Nanobody swaps at the strand surface of Sphingomonas CheW

The binder covers a patch of the Sphingomonas chemotaxis protein CheW built mostly from beta strands, with a few loops alongside. Valine, leucine and isoleucine side chains lie among aspartates and arginines there, and the backbone offers groups for hydrogen bonding. The binder is a nanobody (VHH) of 113 residues.

Target sequence: MTALHLIVRIAGQQVALPAGPVDSVIRIDTISPVPCVPSHIAGLVALRSRVLTIVDCLDSLGLGRSLRTGVQCAVAVTIDGHRYGLLVDAVLDVVTIAEAPRPVDLALSPGWARAACGLVEHDGAALLLLDPAALVAGPAAA

Starting binder sequence: DVQLQASGGGSVQAGGSLRLSCVASQNVSDFPIMGWYRQVPGSQRERVALISGNWINYAGSVEGRFTISRDNAKNSIYLQMNNLKPEDSAVYYCRAFNKRDYWGQGTQVTVSS

Residues are numbered sequentially along each chain, not by an antibody scheme. At the start, the binder's CDR1 rests on target Leu6, Asp23, Val25 and Val94, and CDR2 covers target Val25 to Arg27 and Val91. CDR3 reaches target Leu4, Ala19 and Val94, while framework Tyr37 and Arg47 meet target Leu92 and Asp93.

All structures and outcomes here come from computational prediction, and none from an assay. Each design makes one or more swaps in the template, meaning the best binder so far, and is compared with it.

1. As a variant of the starting template, Leu50Pro is predicted to be a much weaker binder. Leu50 in CDR2 only grazes target Leu92 and Asp93, as does proline, but its neighbours change. Binder Ile33 leaves target Val25, and binder Arg47 and Asn54 each lose a hydrogen bond, to target Leu92 and Arg27 respectively. New contacts from binder Asn57 to target Leu92 do not compensate. Proline probably distorts the backbone that positions these residues.

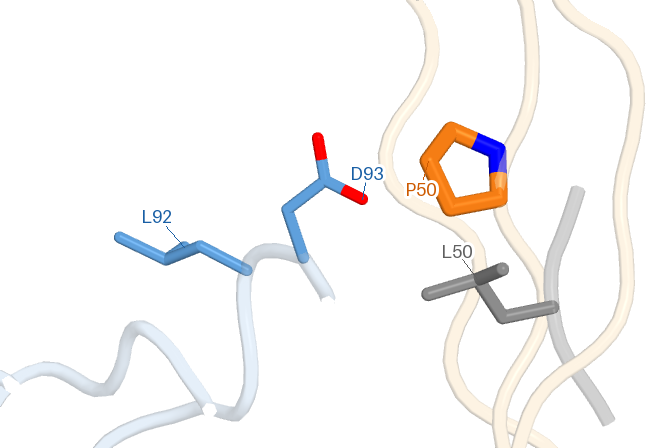
Leu50Pro beside target Leu92 and Asp93, with the old side chain gray, the new one orange and target residues blue. The close-ups each come from a single predicted structure, whose polar contacts are dashed; a bond that most other predictions lack is treated as absent in the text.

2. Phe97Val is predicted to render the binder more potent at binding CheW. The CDR3 phenylalanine lies against target Leu4 and Ala19, whereas valine gives up both and settles on target Val94. A compact, branched side chain may fit this nonpolar spot more comfortably than a large ring. This design becomes the template.

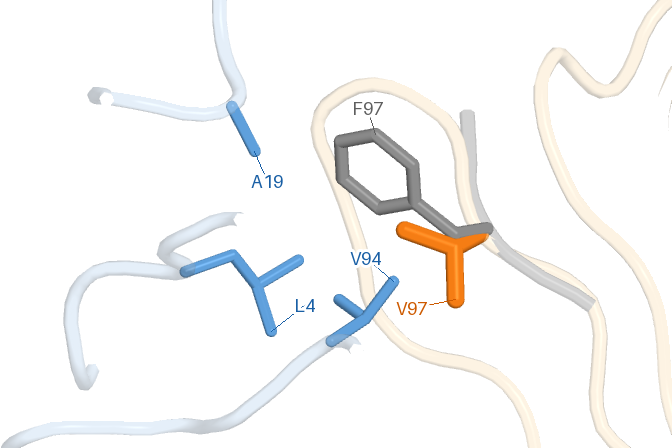
Phe97Val with target Leu4, Ala19 and Val94.

3. Under Arg95Lys + Asp101Asn, the modelled interface becomes much weaker. In CDR3, Lys95 keeps the arginine's hydrogen bond to the backbone of target Val94 but no longer packs against that residue. Binder Asn101 stays on target Leu4 and adds a hydrogen bond to target Thr96. Losing either the broad guanidinium group or the aspartate's charge could be responsible, and the pair does not separate them.

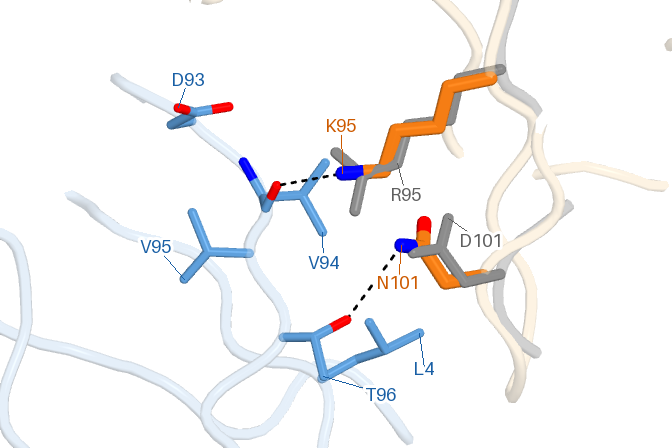
Arg95Lys + Asp101Asn with target Leu4 and Asp93 to Thr96.

4. Swap in Ile33Pro and the predicted binding ends up far weaker. Both residues touch target Val94 from CDR1, but the loop's other contacts shift: binder Phe31 gains target Leu6, Val22 and Asp23, while binder Pro32 loses Asp23. Binder Ser52 also loses its hydrogen bond and packing with target Val25. A second consecutive proline probably reshapes CDR1 at the expense of neighbouring CDR2.

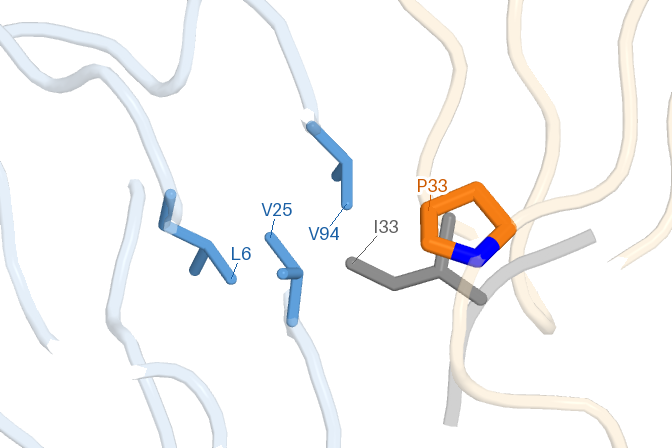
Ile33Pro with target Leu6, Val25 and Val94.

5. As a variant of the template, Leu50His + Lys99Ile is computed to bind much more weakly. Beforehand, binder Leu50 brushes target Leu92 and Asp93, and Lys99 in CDR3 brushes target Leu4. The variant cannot be placed reliably on CheW, so no new contacts explain the result, and neither swap can be singled out.

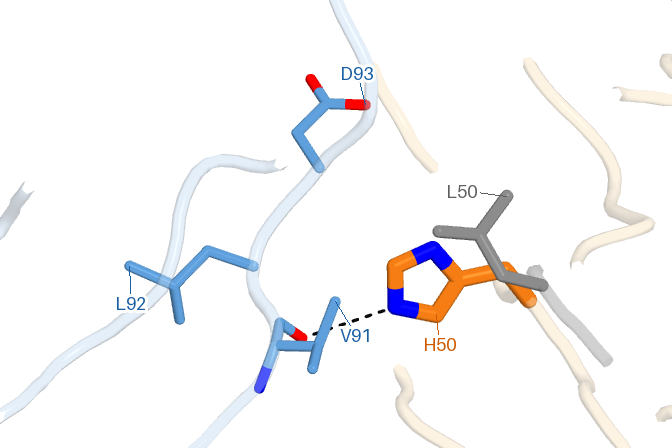
Leu50His with target Val91, Leu92 and Asp93.

6. Ile33Leu is expected to leave the binder less potent at binding than the template. Leucine meets target Val94 just as isoleucine does, so the contacts do not explain the loss. The two have the same size and differ in branching, which suggests that this CDR1 position is sensitive to shape as well as hydrophobicity.

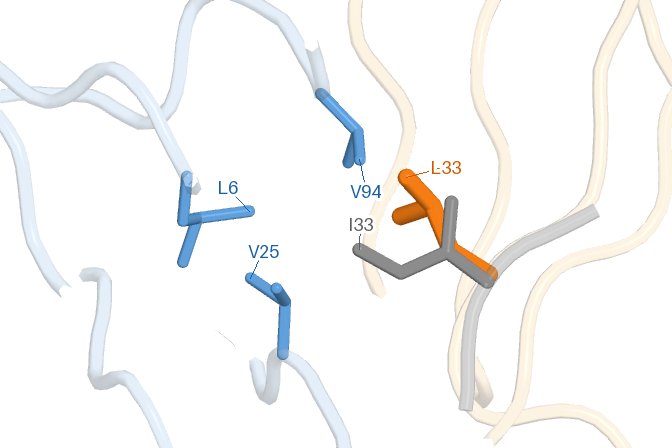
Ile33Leu with target Leu6, Val25 and Val94.

7. Under Leu50Phe, the interface is predicted to become much weaker. Where leucine makes only slight contact, the ring presses on target Val91 and Leu92, and binder Arg47 gains a salt bridge to target Asp93. However, binder Trp55 comes off target Val91 and binder Val97 comes off target Val94. The added bulk seems to displace packing that is worth more than it supplies.

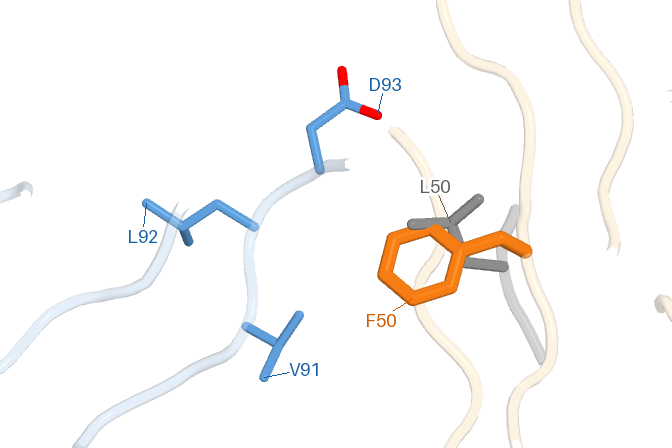
Leu50Phe with target Val91, Leu92 and Asp93.

8. Swap in Asn54Ser and the nanobody ends up a weaker binder in the model. Asn54 in CDR2 lies against target Arg27 and hydrogen-bonds to its backbone. Serine hardly reaches that residue, and binder Trp55 loses contact with target Ile26. Although polar, serine is probably too short to stand in for the amide.

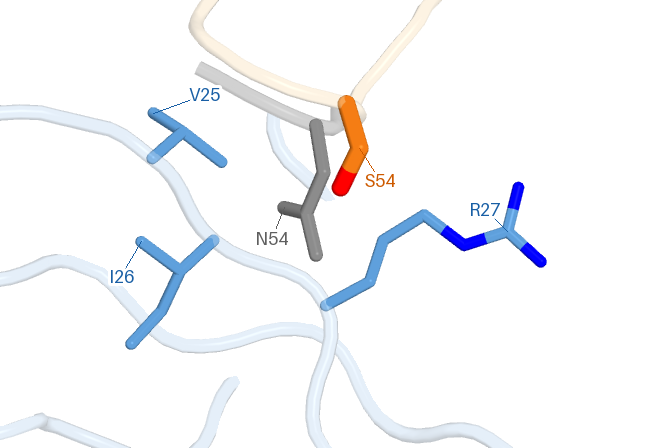
Asn54Ser with target Val25, Ile26 and Arg27.

9. The Ser52Glu variant of the template is predicted to be a far weaker binder. Ser52 in CDR2 tucks against target Val25 and hydrogen-bonds to its backbone. With glutamate, no dependable arrangement of the complex emerges. A long, charged side chain plausibly has no room in so close an approach, though there are no new contacts to confirm this.

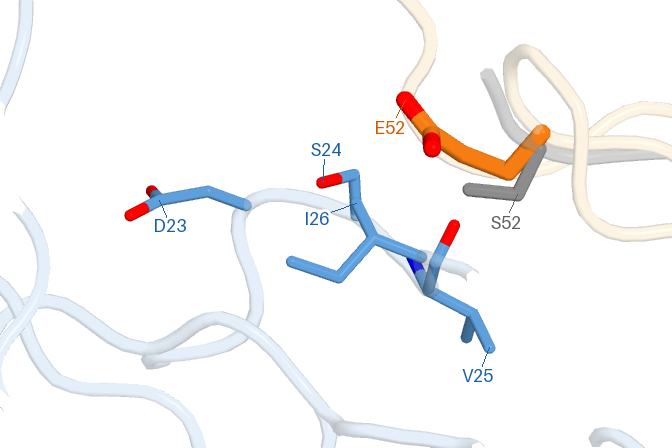
Ser52Glu laid onto the template's pose, with target Asp23 to Ile26.

10. Ser52Phe is computed to render the binder far less potent at binding CheW. The ring spreads over target Val25, Val91 and Asp93, but the serine's hydrogen bond to the target backbone is gone, and binder Trp55 parts from target Ile26. Together with the glutamate result, this suggests that the position needs a small residue.

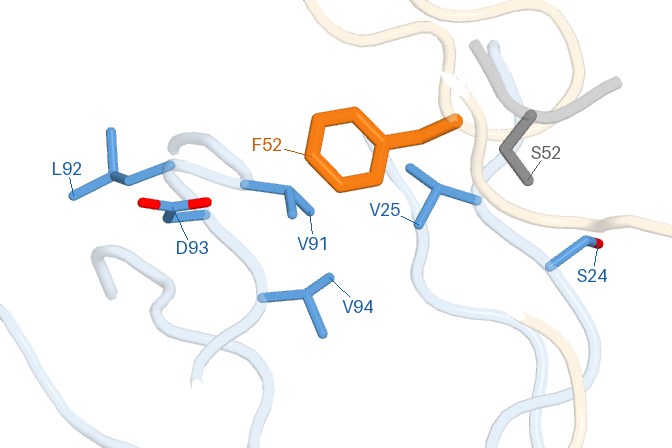
Ser52Phe with target Ser24, Val25 and Val91 to Val94.

11. Under Asn54Ile, the predicted interface becomes much weaker. Isoleucine is close to asparagine in size, but its side chain cannot hydrogen-bond to the backbone of target Arg27, and it only skims that residue. As with serine, loss of the amide's bond and close fit is the likely cause.

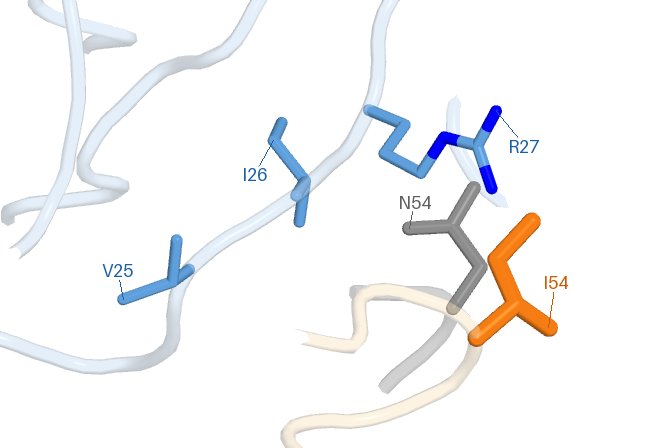
Asn54Ile with target Val25, Ile26 and Arg27.

12. Swap in Asn57Ile + Lys99Met and the binder is expected to end up much weaker. CDR2 position 57 stays in marginal contact with target Val91 and Leu92. CDR3 position 99 still grazes target Leu4, and now target Thr2 too. The clearest change is that binder Trp55 leaves target Val91. That may contribute, but it explains the large drop only in part and cannot be assigned to either swap.

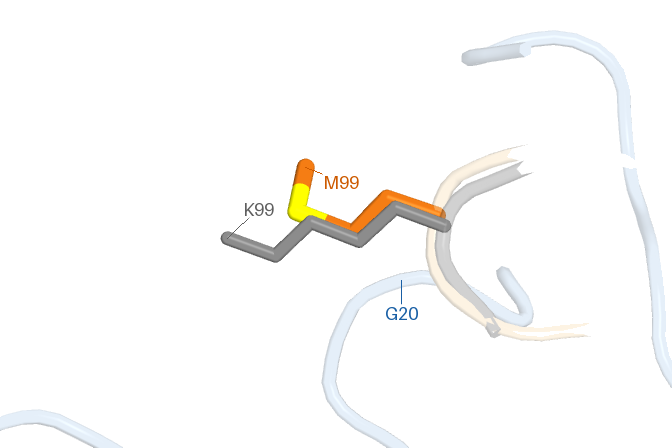
Lys99Met with target Gly20.

13. As a variant of the template, Pro32Ile is predicted to be a stronger binder. Proline in CDR1 rests on target Asp23, and isoleucine keeps that contact while reaching target Val22. Binder Arg95 also gains a salt bridge to target Asp93, as binder Arg47 stops packing there. Extra nonpolar contact and a less constrained loop may both help. The template now carries Pro32Ile + Phe97Val.

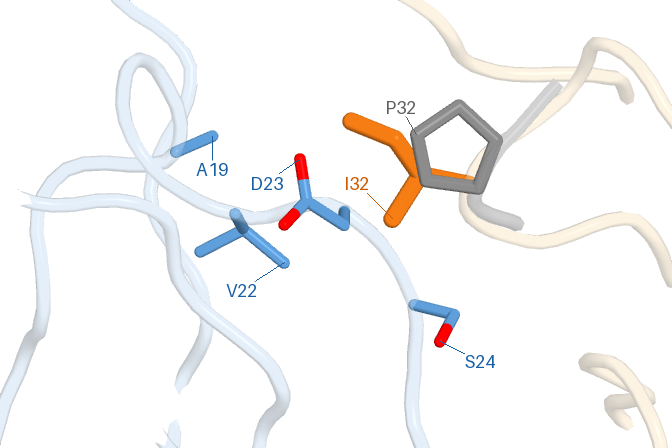
Pro32Ile with target Ala19, Val22, Asp23 and Ser24.

14. Leu50Tyr + Ser52Gly is predicted to leave the binder about as potent at binding as the template. Unlike leucine, Tyr50 packs against target Val91 and hydrogen-bonds to its backbone. Gly52 gives up the serine's hold on target Val25, but the backbone of binder Gly53 now bonds to target Ser24 and Val25. Binder Ile32 shifts from target Asp23 to Ser24, while binder Ile33 and Trp55 lose target Val25 and Val91 respectively. Gains and losses appear to cancel, and the template stays.

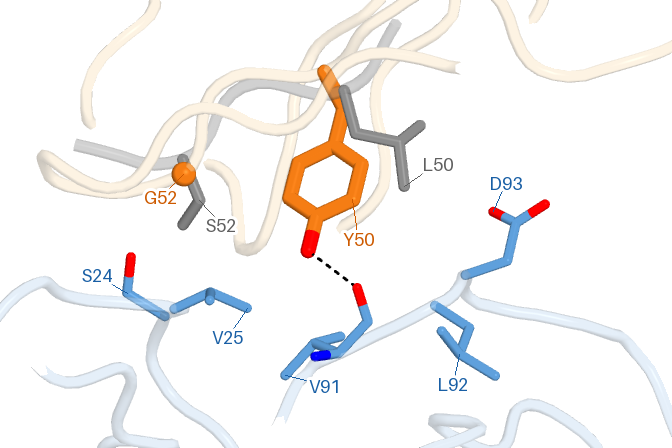
Leu50Tyr + Ser52Gly with target Ser24, Val25 and Val91 to Asp93.

15. Under Gly53Asp + Arg100Gly, the modelled interface becomes stronger. Gly53 in CDR2 scarcely meets target Val25, whereas aspartate lies against target Ile26 and forms a salt bridge with Arg48 in a target loop. CDR3 position 100 only brushes target Leu4, before and after. The new charge pair is a plausible explanation, but removing the arginine may also matter, and neither swap is tested alone. Both enter the template.

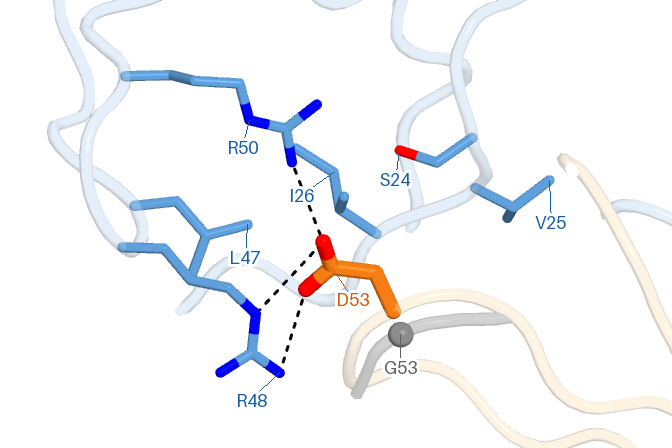
Gly53Asp with target Ser24 to Ile26, Leu47, Arg48 and Arg50.

16. Swap in Leu50Tyr alone and the predicted binding ends up weaker. Tyrosine again replaces the leucine's light touch with packing and a backbone hydrogen bond at target Val91. Binder Ile32, Ile33 and Trp55 again lose target Asp23, Val25 and Val91 respectively, this time without new backbone bonds from binder position 53. Gly52 may help accommodate the ring in design 14, although the templates also differ.

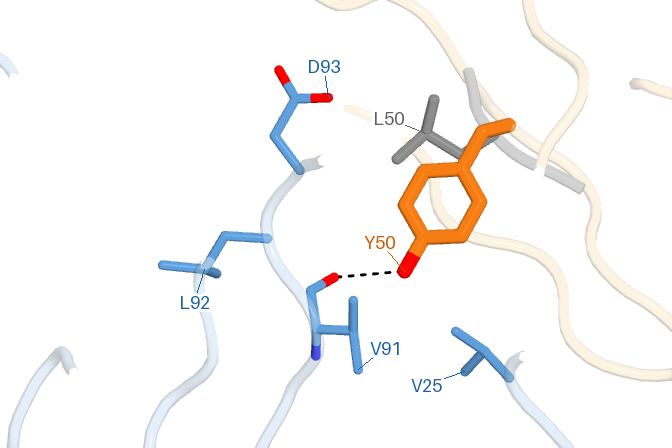
Leu50Tyr with target Val25, Val91, Leu92 and Asp93.

17. As a variant of the template, Asn54Trp is computed to be a much weaker binder. The indole contacts target Ile26, Arg27 and Leu47, but the hydrogen bond to the Arg27 backbone disappears. Binder Asp53 and Trp55 both lose target Ile26, while binder Ile32 gains target Ser24. Tryptophan seems to crowd out its neighbours as well as forfeiting the amide's bond.

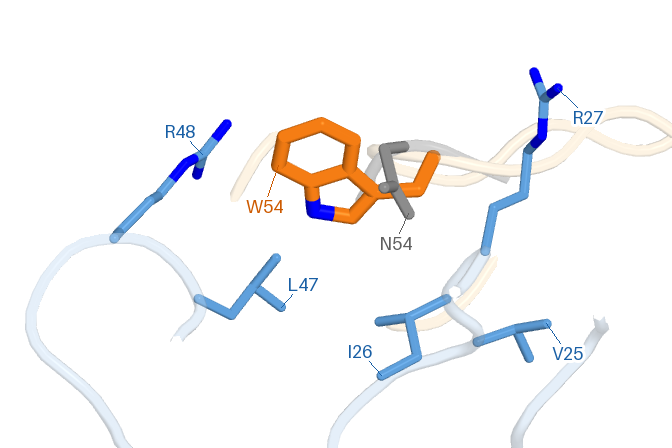
Asn54Trp with target Val25 to Arg27, Leu47 and Arg48.

The best binder overall is design 15, which carries Pro32Ile + Gly53Asp + Phe97Val + Arg100Gly. It is predicted to bind far better than the starting nanobody, and its interface is modelled with confidence.

Final binder sequence: DVQLQASGGGSVQAGGSLRLSCVASQNVSDFIIMGWYRQVPGSQRERVALISDNWINYAGSVEGRFTISRDNAKNSIYLQMNNLKPEDSAVYYCRAVNKGDYWGQGTQVTVSS

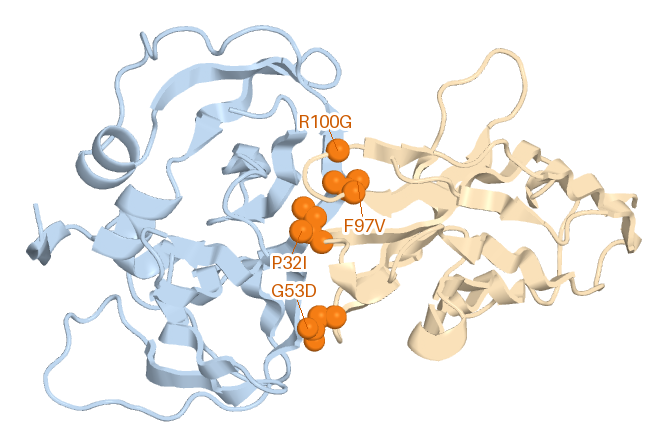
The whole final complex, with the target pale blue, the binder pale orange and the side chains that differ from the start as orange spheres.

The predictions favor a binder that hydrogen-bonds to the backbone of two target stretches, Val25 to Arg27 and Val91 to Val94. Binder Ser52 and Asn54 hold the first, where a small residue at 52 and an amide at 54 appear to fit best. Binder Arg47 and Arg95 hold the second, and binder Tyr37 and Arg95 also engage target Asp93.

Around these bonds, the predictions favor branched nonpolar side chains: binder Ile32 on target Val22, Ile33 on target Val25 and Val94, and Val97 on target Val94. Binder Trp55 spans target Val25, Ile26, Cys73 and Val91. It is never swapped, but many designs predicted to be weaker disturb its packing. An aspartate at binder position 53, facing target Arg48, is favored in combination with glycine at 100.

In the binder, the predictions disfavor proline at 33 or 50, leucine at 33, large side chains at 52, every tested replacement of Asn54, and Arg95Lys + Asp101Asn. Both pairs that replace Lys99 fare badly too, though its own role is unresolved. Position 50 is best left as leucine, since a ring there only breaks even as tyrosine alongside Gly52. On this surface, added bulk tends not to pay when it costs a backbone hydrogen bond or a neighbour's packing.